# A nanobody against an LprI family lysozyme inhibitor

An arginine projects from a helical face of the target, a lysozyme inhibitor LprI family protein, amid hydrophobic and charged neighbours. The binder facing it is a 116-residue nanobody, numbered sequentially rather than by an antibody scheme. All structures and binding effects here are computed, not measured.

Target sequence: MKRLLWLLLMASSSSMALDCNNATTTLDMNECAAQEQQVVEARLNEVYRNVMKHLEGNEDHYPEVRAKLLEGQRAWIKFREADCEAQYILHQDGTMRNLVHIGCMQSHAEQRIKSLQAFIGSD

Starting design: EVKLVESGGGLVQPGGSLRLSCAASGSISRFLIIGWYRQTPGKQRDLVADIYSSGFLLYGDSVKGRFTISRDNTKNTVYLQMNSLKPEDTAVYYCYGEDRSSKKYWGQGTQVTVSS

Co-folded model of the target and the binder:
């Protein structure tokens, strides 16, 4: 009886877990910034949706508030995009240009989250 | 030259569903905004849904909860899933794109008719 040893080659390509407390390369710093920006962008979407849901209440002026908030959100997205593109172009010859853009996008999103939450009330 | 081409329109009964497709002849990653507008005769084009390069989604008030916008960057295609269709959704649906230079691109439109 010949026993065939099945060598399961676990190719652990250890993609080493990205350590964002110790990112030292530009590639790792960009990835860490992108991950944080994705989290903040998802939060922004959630906050906007919750504010719009709050404004589905029975107040007579809420439909007009929703219309202006939608208009304002569309304008704000275009504003953020232009503002952060200007920052990217300002640094276009440097290795930090992607971090500058990502950080700009995230900073605007964090500020917008606070502005949107005021429609529900603030603490 | 970038072109946007809609497909998937047609006649459907109330309560039915349709999926619209918008194919771009170039990479859709060049658009800051890509999405859908609709127009009934004698009225302005109304926002149906936008998707932004960042993944942010905006919906018109009359369609939220019923319509879903999505994109597939590998197919250069944007989709509009339309559920729980009403006679009021009858319109020409236009694919719309806006690049980062604020240049606007319109498809030729696809007719959606919701009628018994």
């Amino acid at each position: 009886m010949k026993r065939l040893l099945w060598l399961l080659l676990m190719a652990s390509s250890s993609s080493m877990a990205l350590d964002c407390n110790n990112a030292t390369t530009t590639l790792d710093m960009n990835e860490c910034a992108a991950q944080e920006q994705q989290v903040v962008e998802a939060r922004l979407n959630e906050v906007y949706r919750n504010v719009m849901k709050h404004l589905e209440g029975n107040e007579d002026h809420y439909p007009e508030v929703r219309a202006k908030l939608l208009e304002g959100q569309r304008a704000w997205i275009k504003f953020r995009e232009a503002d952060c593109e200007a920052q990217y172009i300002l640094h276009q010859d440097g290795t930090m240009r992607n971090l500058v853009h990502i950080g700009c996008m995230q900073s605007h999103a964090e500020q917008r989250i606070k502005s949107l939450q005021a429609f529900i009330g603030s603490d | 030259e970038v072109k946007l081409v809609e497909s998937g329109g047609g006649l459907v009964q109330p309560g039915g569903s349709l999926r619209l497709s918008c194919a771009a002849s170039g990479s859709i990653s060049r658009f800051l905004i890509i999405g859908w507008y609709r127009q009934t005769p004698g009225k302005q084009r109304d926002l149906v849904a936008d998707i932004y390069s960042s993944g942010f989604l905006l919906y018109g008030d009359s369609v939220k909860g019923r319509f879903t916008i999505s994109r597939d960057n590998t197919k250069n295609t944007v989709y509009l899933q339309m559920n729980s269709l009403k006679p009021e959704d009858t319109a020409v649906y236009y694919c719309y794109g806006e690049d980062r230079s604020s240049k606007k691109y319109w498809g030729q439109g696809t007719q959606v008719t919701v009628s018994s």

Each candidate modifies the working design, the best so far.

## Leucine 57 to aspartate, leucine 58 to methionine

In the binder's CDR2 loop, Leu57 grazes target Asn45, while Leu58 rests against target Tyr48, Leu70 and Arg74. Which is predicted to bind more tightly, this candidate or the start?

Neither; they look equivalent. Asp57 forms a salt bridge with target Arg49 and Met58 trades target Leu70 for Gln73, but binder Ser54 loses its hydrogen bond to target Glu41. Gains and losses may cancel.

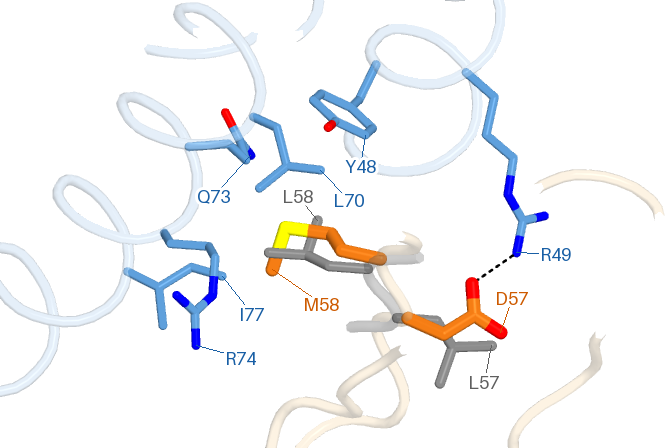
Leucine 57 to aspartate and leucine 58 to methionine, old side chains gray and new orange, with target residues including Tyr48 and Arg49 in blue. Throughout, dashed lines are the polar contacts of just the one model drawn; the text goes by what most predictions agree on, which may be fewer bonds.

## Phenylalanine 56 to glycine, leucine 58 to proline

Phe56 in CDR2 nestles among target Leu44, Asn45, Tyr48, Gln73 and Ile77, beside the patch that Leu58 covers. Do these replacements change the predicted hold?

Yes, it weakens, and no reliable pose emerges. Glycine removes the ring and proline constrains the backbone; either could be responsible.

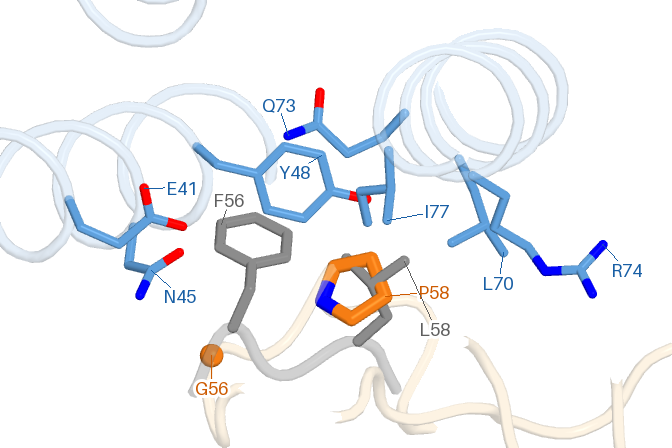
Phenylalanine 56 to glycine and leucine 58 to proline, near target Tyr48 and Ile77.

## Leucine 57 to phenylalanine

Binder Leu57 only brushes target Asn45. Would you regret ordering a ring here?

Not really; predicted binding is about unchanged. Phe57 lies against target Asn45 and Arg49 and makes a backbone hydrogen bond to Asn45, contacts that apparently add little.

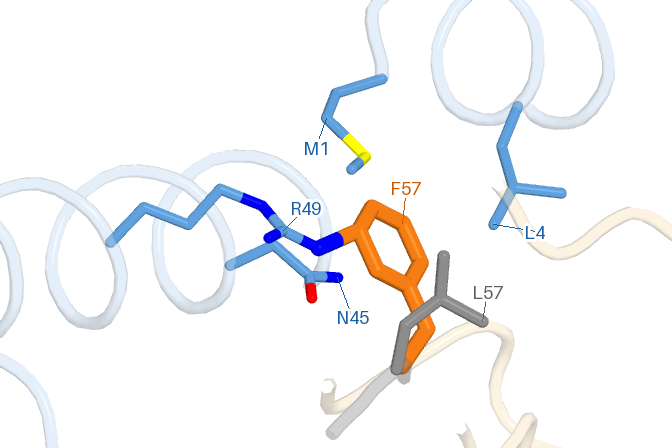
Leucine 57 to phenylalanine, near target Asn45 and Arg49.

## Tyrosine 52 to histidine

Tyr52 in CDR2 leans on target Ile77. Is histidine an upgrade?

No, the prediction is more of a sidegrade. His52 also meets Ile77, suggesting that the smaller ring suffices.

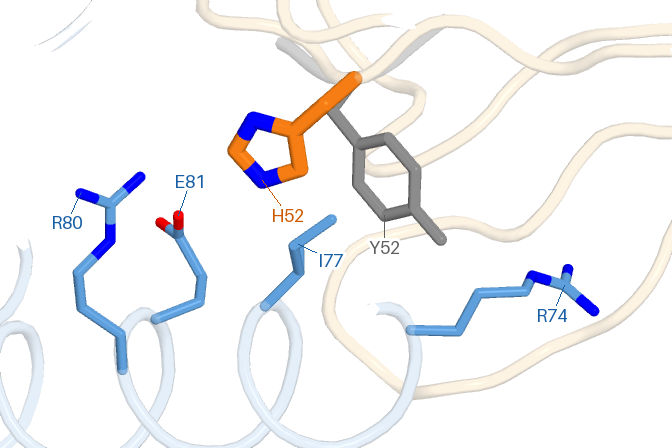
Tyrosine 52 to histidine, near target Arg74 and Ile77.

## Serine 53 to aspartate

Ser53 in CDR2 scarcely reaches target Glu81. Would aspartate make the modelled complex more or less stable?

About equally stable. Asp53 puts negative charge near Glu81, and binder Ser54 loses its bond to target Glu41. The contacts do not explain why this is tolerated.

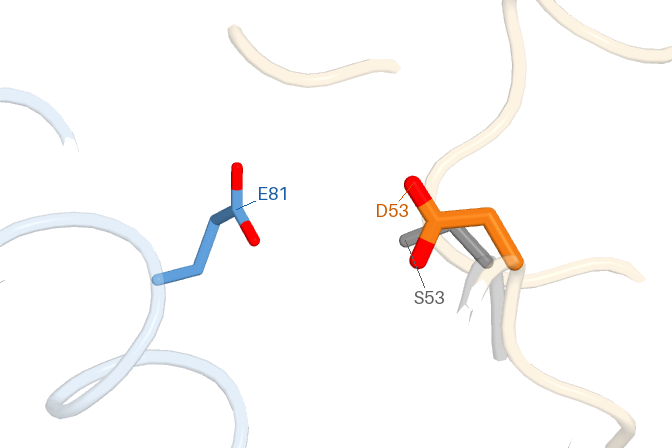
Serine 53 to aspartate, near target Glu81.

## Aspartate 50 to leucine, phenylalanine 56 to methionine

Asp50 in CDR2 forms a salt bridge with target Arg74, while binder Phe56 sits against target Tyr48, Ile77 and their neighbours. Which is predicted to bind more tightly, this candidate or the working design?

The working design, by far. The candidate has no dependable pose. It removes both a charge and an aromatic ring, and their costs cannot be separated here.

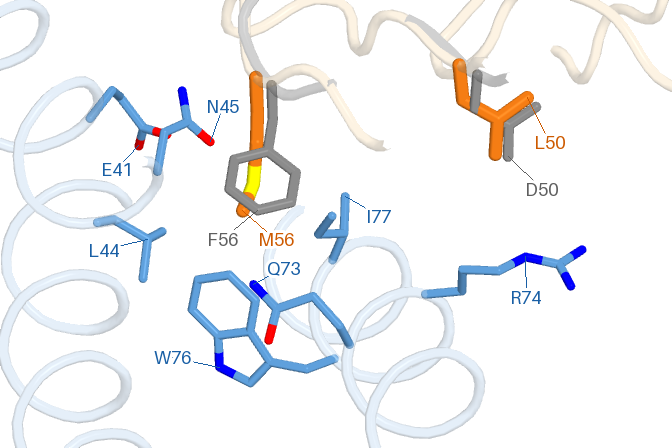
Aspartate 50 to leucine and phenylalanine 56 to methionine, near target Arg74 and Ile77.

## Arginine 30 to serine, lysine 104 to glutamate

Neither Arg30 in CDR1 nor Lys104 in CDR3 touches the target consistently. With both replaced, does the binder hold on any differently?

Yes, it is predicted to hold on better, and both replacements enter the working design. Neither new residue makes a steady contact, though binder Ser54 gains packing against target Glu41. The site has more basic than acidic residues, so a more negative binder may suit it, but neither replacement is tested alone.

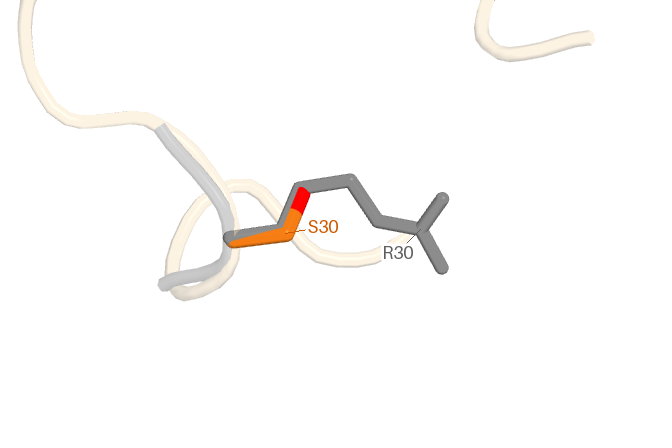
Arginine 30 to serine, with no target residue close enough to draw.

## Aspartate 50 to leucine, serine 54 to glutamate

Binder Asp50 pairs with target Arg74, and Ser54 in CDR2 hydrogen-bonds to target Glu41 and Arg80. Would you regret ordering this candidate?

Probably; predicted binding gets worse. Leu50 touches Arg74 without a salt bridge, Glu54 touches Glu41 without serine's hydrogen bonds, and binder Leu58 leaves target Leu70. Packing alone seems a poor substitute for the polar pairings.

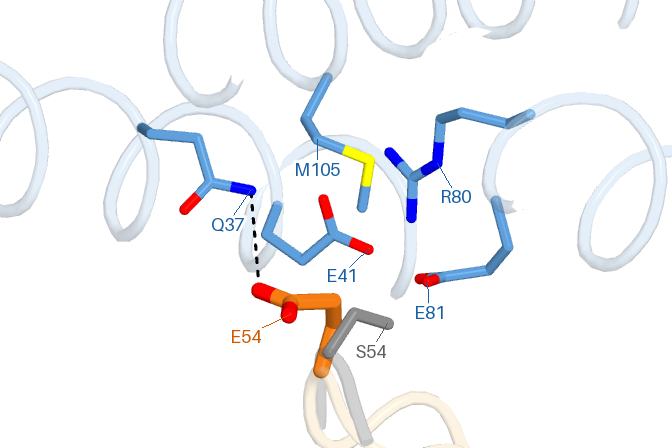
Serine 54 to glutamate, near target Glu41 and Arg80.

## Aspartate 50 to serine

Here only binder Asp50, the partner of target Arg74, changes. Is a small, neutral hydroxyl group an upgrade?

No, it is a large predicted downgrade, with no trustworthy pose. This isolated replacement suggests that Arg74 needs an opposite charge, and that polarity alone is insufficient.

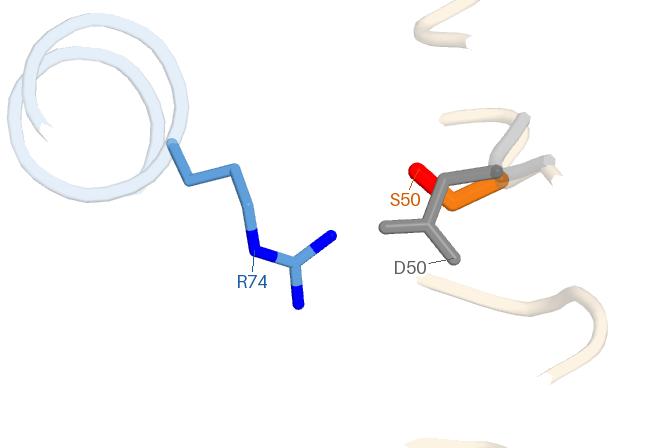
Aspartate 50 to serine, near target Arg74.

## Leucine 57 to threonine

Binder Leu57 still skims target Asn45. Would threonine leave the complex more or less stable?

About equally stable, by prediction. Thr57 also skims Asn45; binder Ile33 gains contact with target Lys78, while binder Ser54 loses target Glu41. Position 57 appears to tolerate varied chemistry.

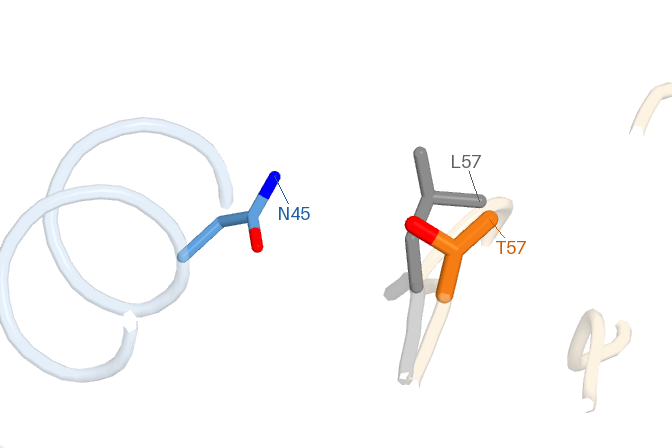
Leucine 57 to threonine, near target Asn45.

## Phenylalanine 56 to leucine, leucine 58 to lysine

Binder Phe56 and Leu58 together cover a target patch including Tyr48, Leu70, Gln73, Arg74 and Ile77. Does this candidate or the working design bind more tightly?

The working design, by a wide predicted margin. The candidate cannot be placed with confidence. Leucine may fill the ring's space poorly, and lysine may repel Arg74.

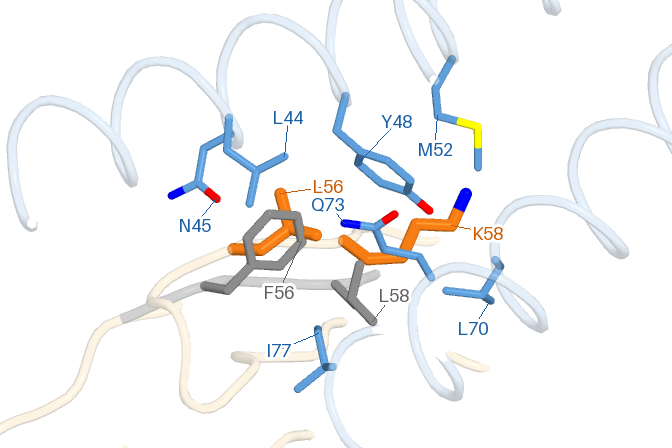
Phenylalanine 56 to leucine and leucine 58 to lysine, near target Tyr48 and Leu70.

## Phenylalanine 56 to tyrosine, leucine 58 to glutamate

Binder Phe56 and Leu58 both press nonpolar side chains against target Tyr48. Does introducing a hydroxyl and a carboxylate change the hold?

Yes, the predicted hold improves, and both replacements are carried forward. The pose shifts: Tyr56 lies against target Asn45, Tyr48 and Arg49, while Glu58 hydrogen-bonds to Tyr48 and touches target Leu70. Binder Ile33 and Tyr52 now reach target Arg74, and binder Leu32 reaches target Ile77. The new bond and packing plausibly help, though the credit belongs to the pair.

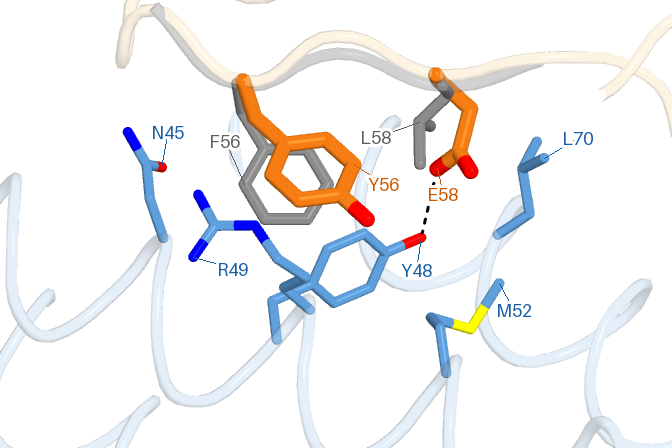
Phenylalanine 56 to tyrosine and leucine 58 to glutamate, near target Tyr48 and Arg49, with the old binder laid onto the new pose.

## Serine 54 to threonine

In the shifted pose, binder Ser54 hydrogen-bonds to target Asn45 through backbone and side chain. Would you regret ordering threonine?

No, predicted binding improves, and Thr54 joins the working design. It makes the same bonds, so the contacts do not explain the gain. Its extra methyl group may steady the hydroxyl.

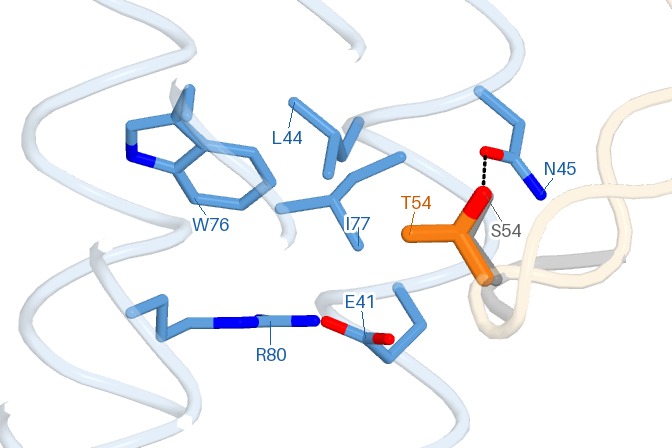
Serine 54 to threonine, near target Leu44, Asn45 and Ile77.

## Tyrosine 56 to phenylalanine, glutamate 58 to isoleucine

Binder Tyr56 lies along target Asn45, Tyr48 and Arg49, and binder Glu58 hydrogen-bonds to Tyr48. Is a more hydrophobic pair an upgrade?

No, it is a predicted downgrade. The pose moves, Phe56 regains its original contacts, and Ile58 meets target Leu70, Gln73 and Arg74. The bond to Tyr48 disappears, and binder Ile33 and Tyr52 leave Arg74, losses that probably outweigh the new packing.

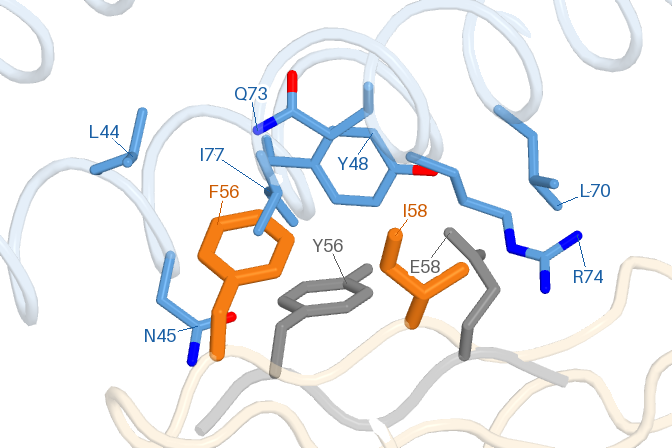
Tyrosine 56 to phenylalanine and glutamate 58 to isoleucine, near target Tyr48 and Arg74.

## Threonine 54 to arginine

Binder Thr54 hydrogen-bonds to target Asn45. Would arginine make the modelled complex more or less stable?

Far less stable, with no convincing pose. A long, positive side chain may not fit where serine and threonine do, and may repel target Arg80.

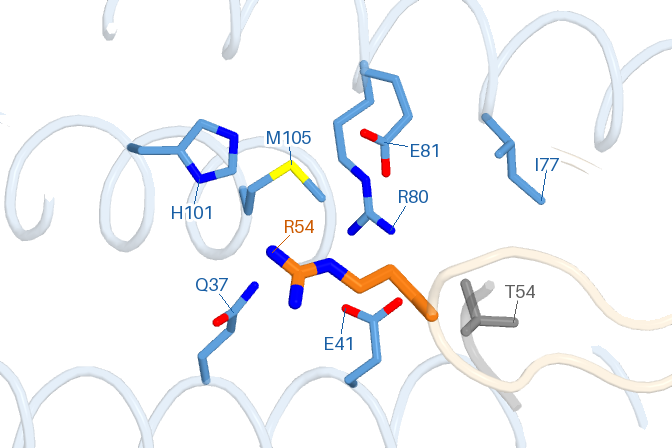
Threonine 54 to arginine, near target Glu41 and Arg80.

## Tyrosine 56 to phenylalanine, glutamate 58 to leucine

These replacements restore the starting residues where binder Tyr56 and Glu58 engage target Tyr48. Which version is predicted to bind more tightly?

The working design, by a large margin. The pose shifts and Phe56 and Leu58 resume their earlier packing. Binder Ile33 and Tyr52 lose target Arg74, and binder Thr54 loses its backbone bond to target Asn45. Threonine's benefit may therefore depend on the pose adopted with Tyr56 and Glu58.

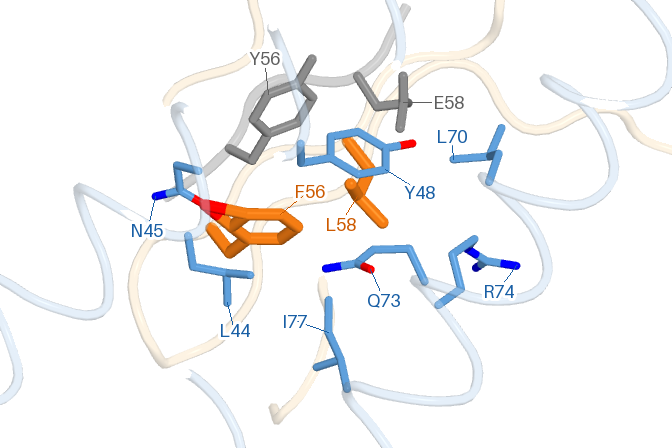
Tyrosine 56 to phenylalanine and glutamate 58 to leucine, near target Asn45, Tyr48 and Arg74.

## What this target wants

The best design carries arginine 30 to serine, serine 54 to threonine, phenylalanine 56 to tyrosine, leucine 58 to glutamate and lysine 104 to glutamate. It is predicted to bind far better than the start, with a confidently modelled interface.

Final design: EVKLVESGGGLVQPGGSLRLSCAASGSISSFLIIGWYRQTPGKQRDLVADIYSTGYLEYGDSVKGRFTISRDNTKNTVYLQMNSLKPEDTAVYYCYGEDRSSKEYWGQGTQVTVSS

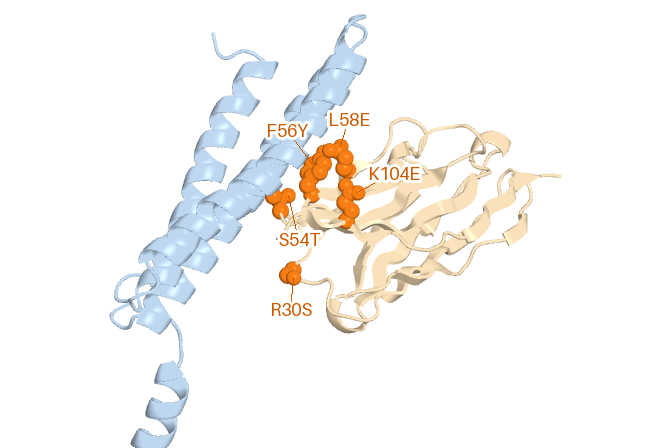
The final complex, target pale blue and binder pale orange, with side chains that differ from the start as orange spheres.

The predictions favor an interface centred on CDR2. Binder Asp50 pairs with target Arg74, which also receives a hydrogen bond from framework Tyr37 and packing from binder Ile33 and Tyr52. Tyrosine at 56 and glutamate at 58 are favored together around target Tyr48, with a small hydroxyl side chain at 54, preferably threonine, facing target Asn45.

Around this core, binder Asp61, Lys64, Glu98 and Arg100 form salt bridges with target Arg66, Glu56, Lys78 and Glu81, respectively, though no candidate tests them. Removing positive charge at binder positions 30 and 104 together is also favored, while the replacements tried at 52, 53 and 57 make little difference.

The predictions argue against neutralizing binder position 50, placing arginine at 54, giving up the ring at 56 (tested only alongside other replacements), or returning 56 and 58 to a purely hydrophobic pair.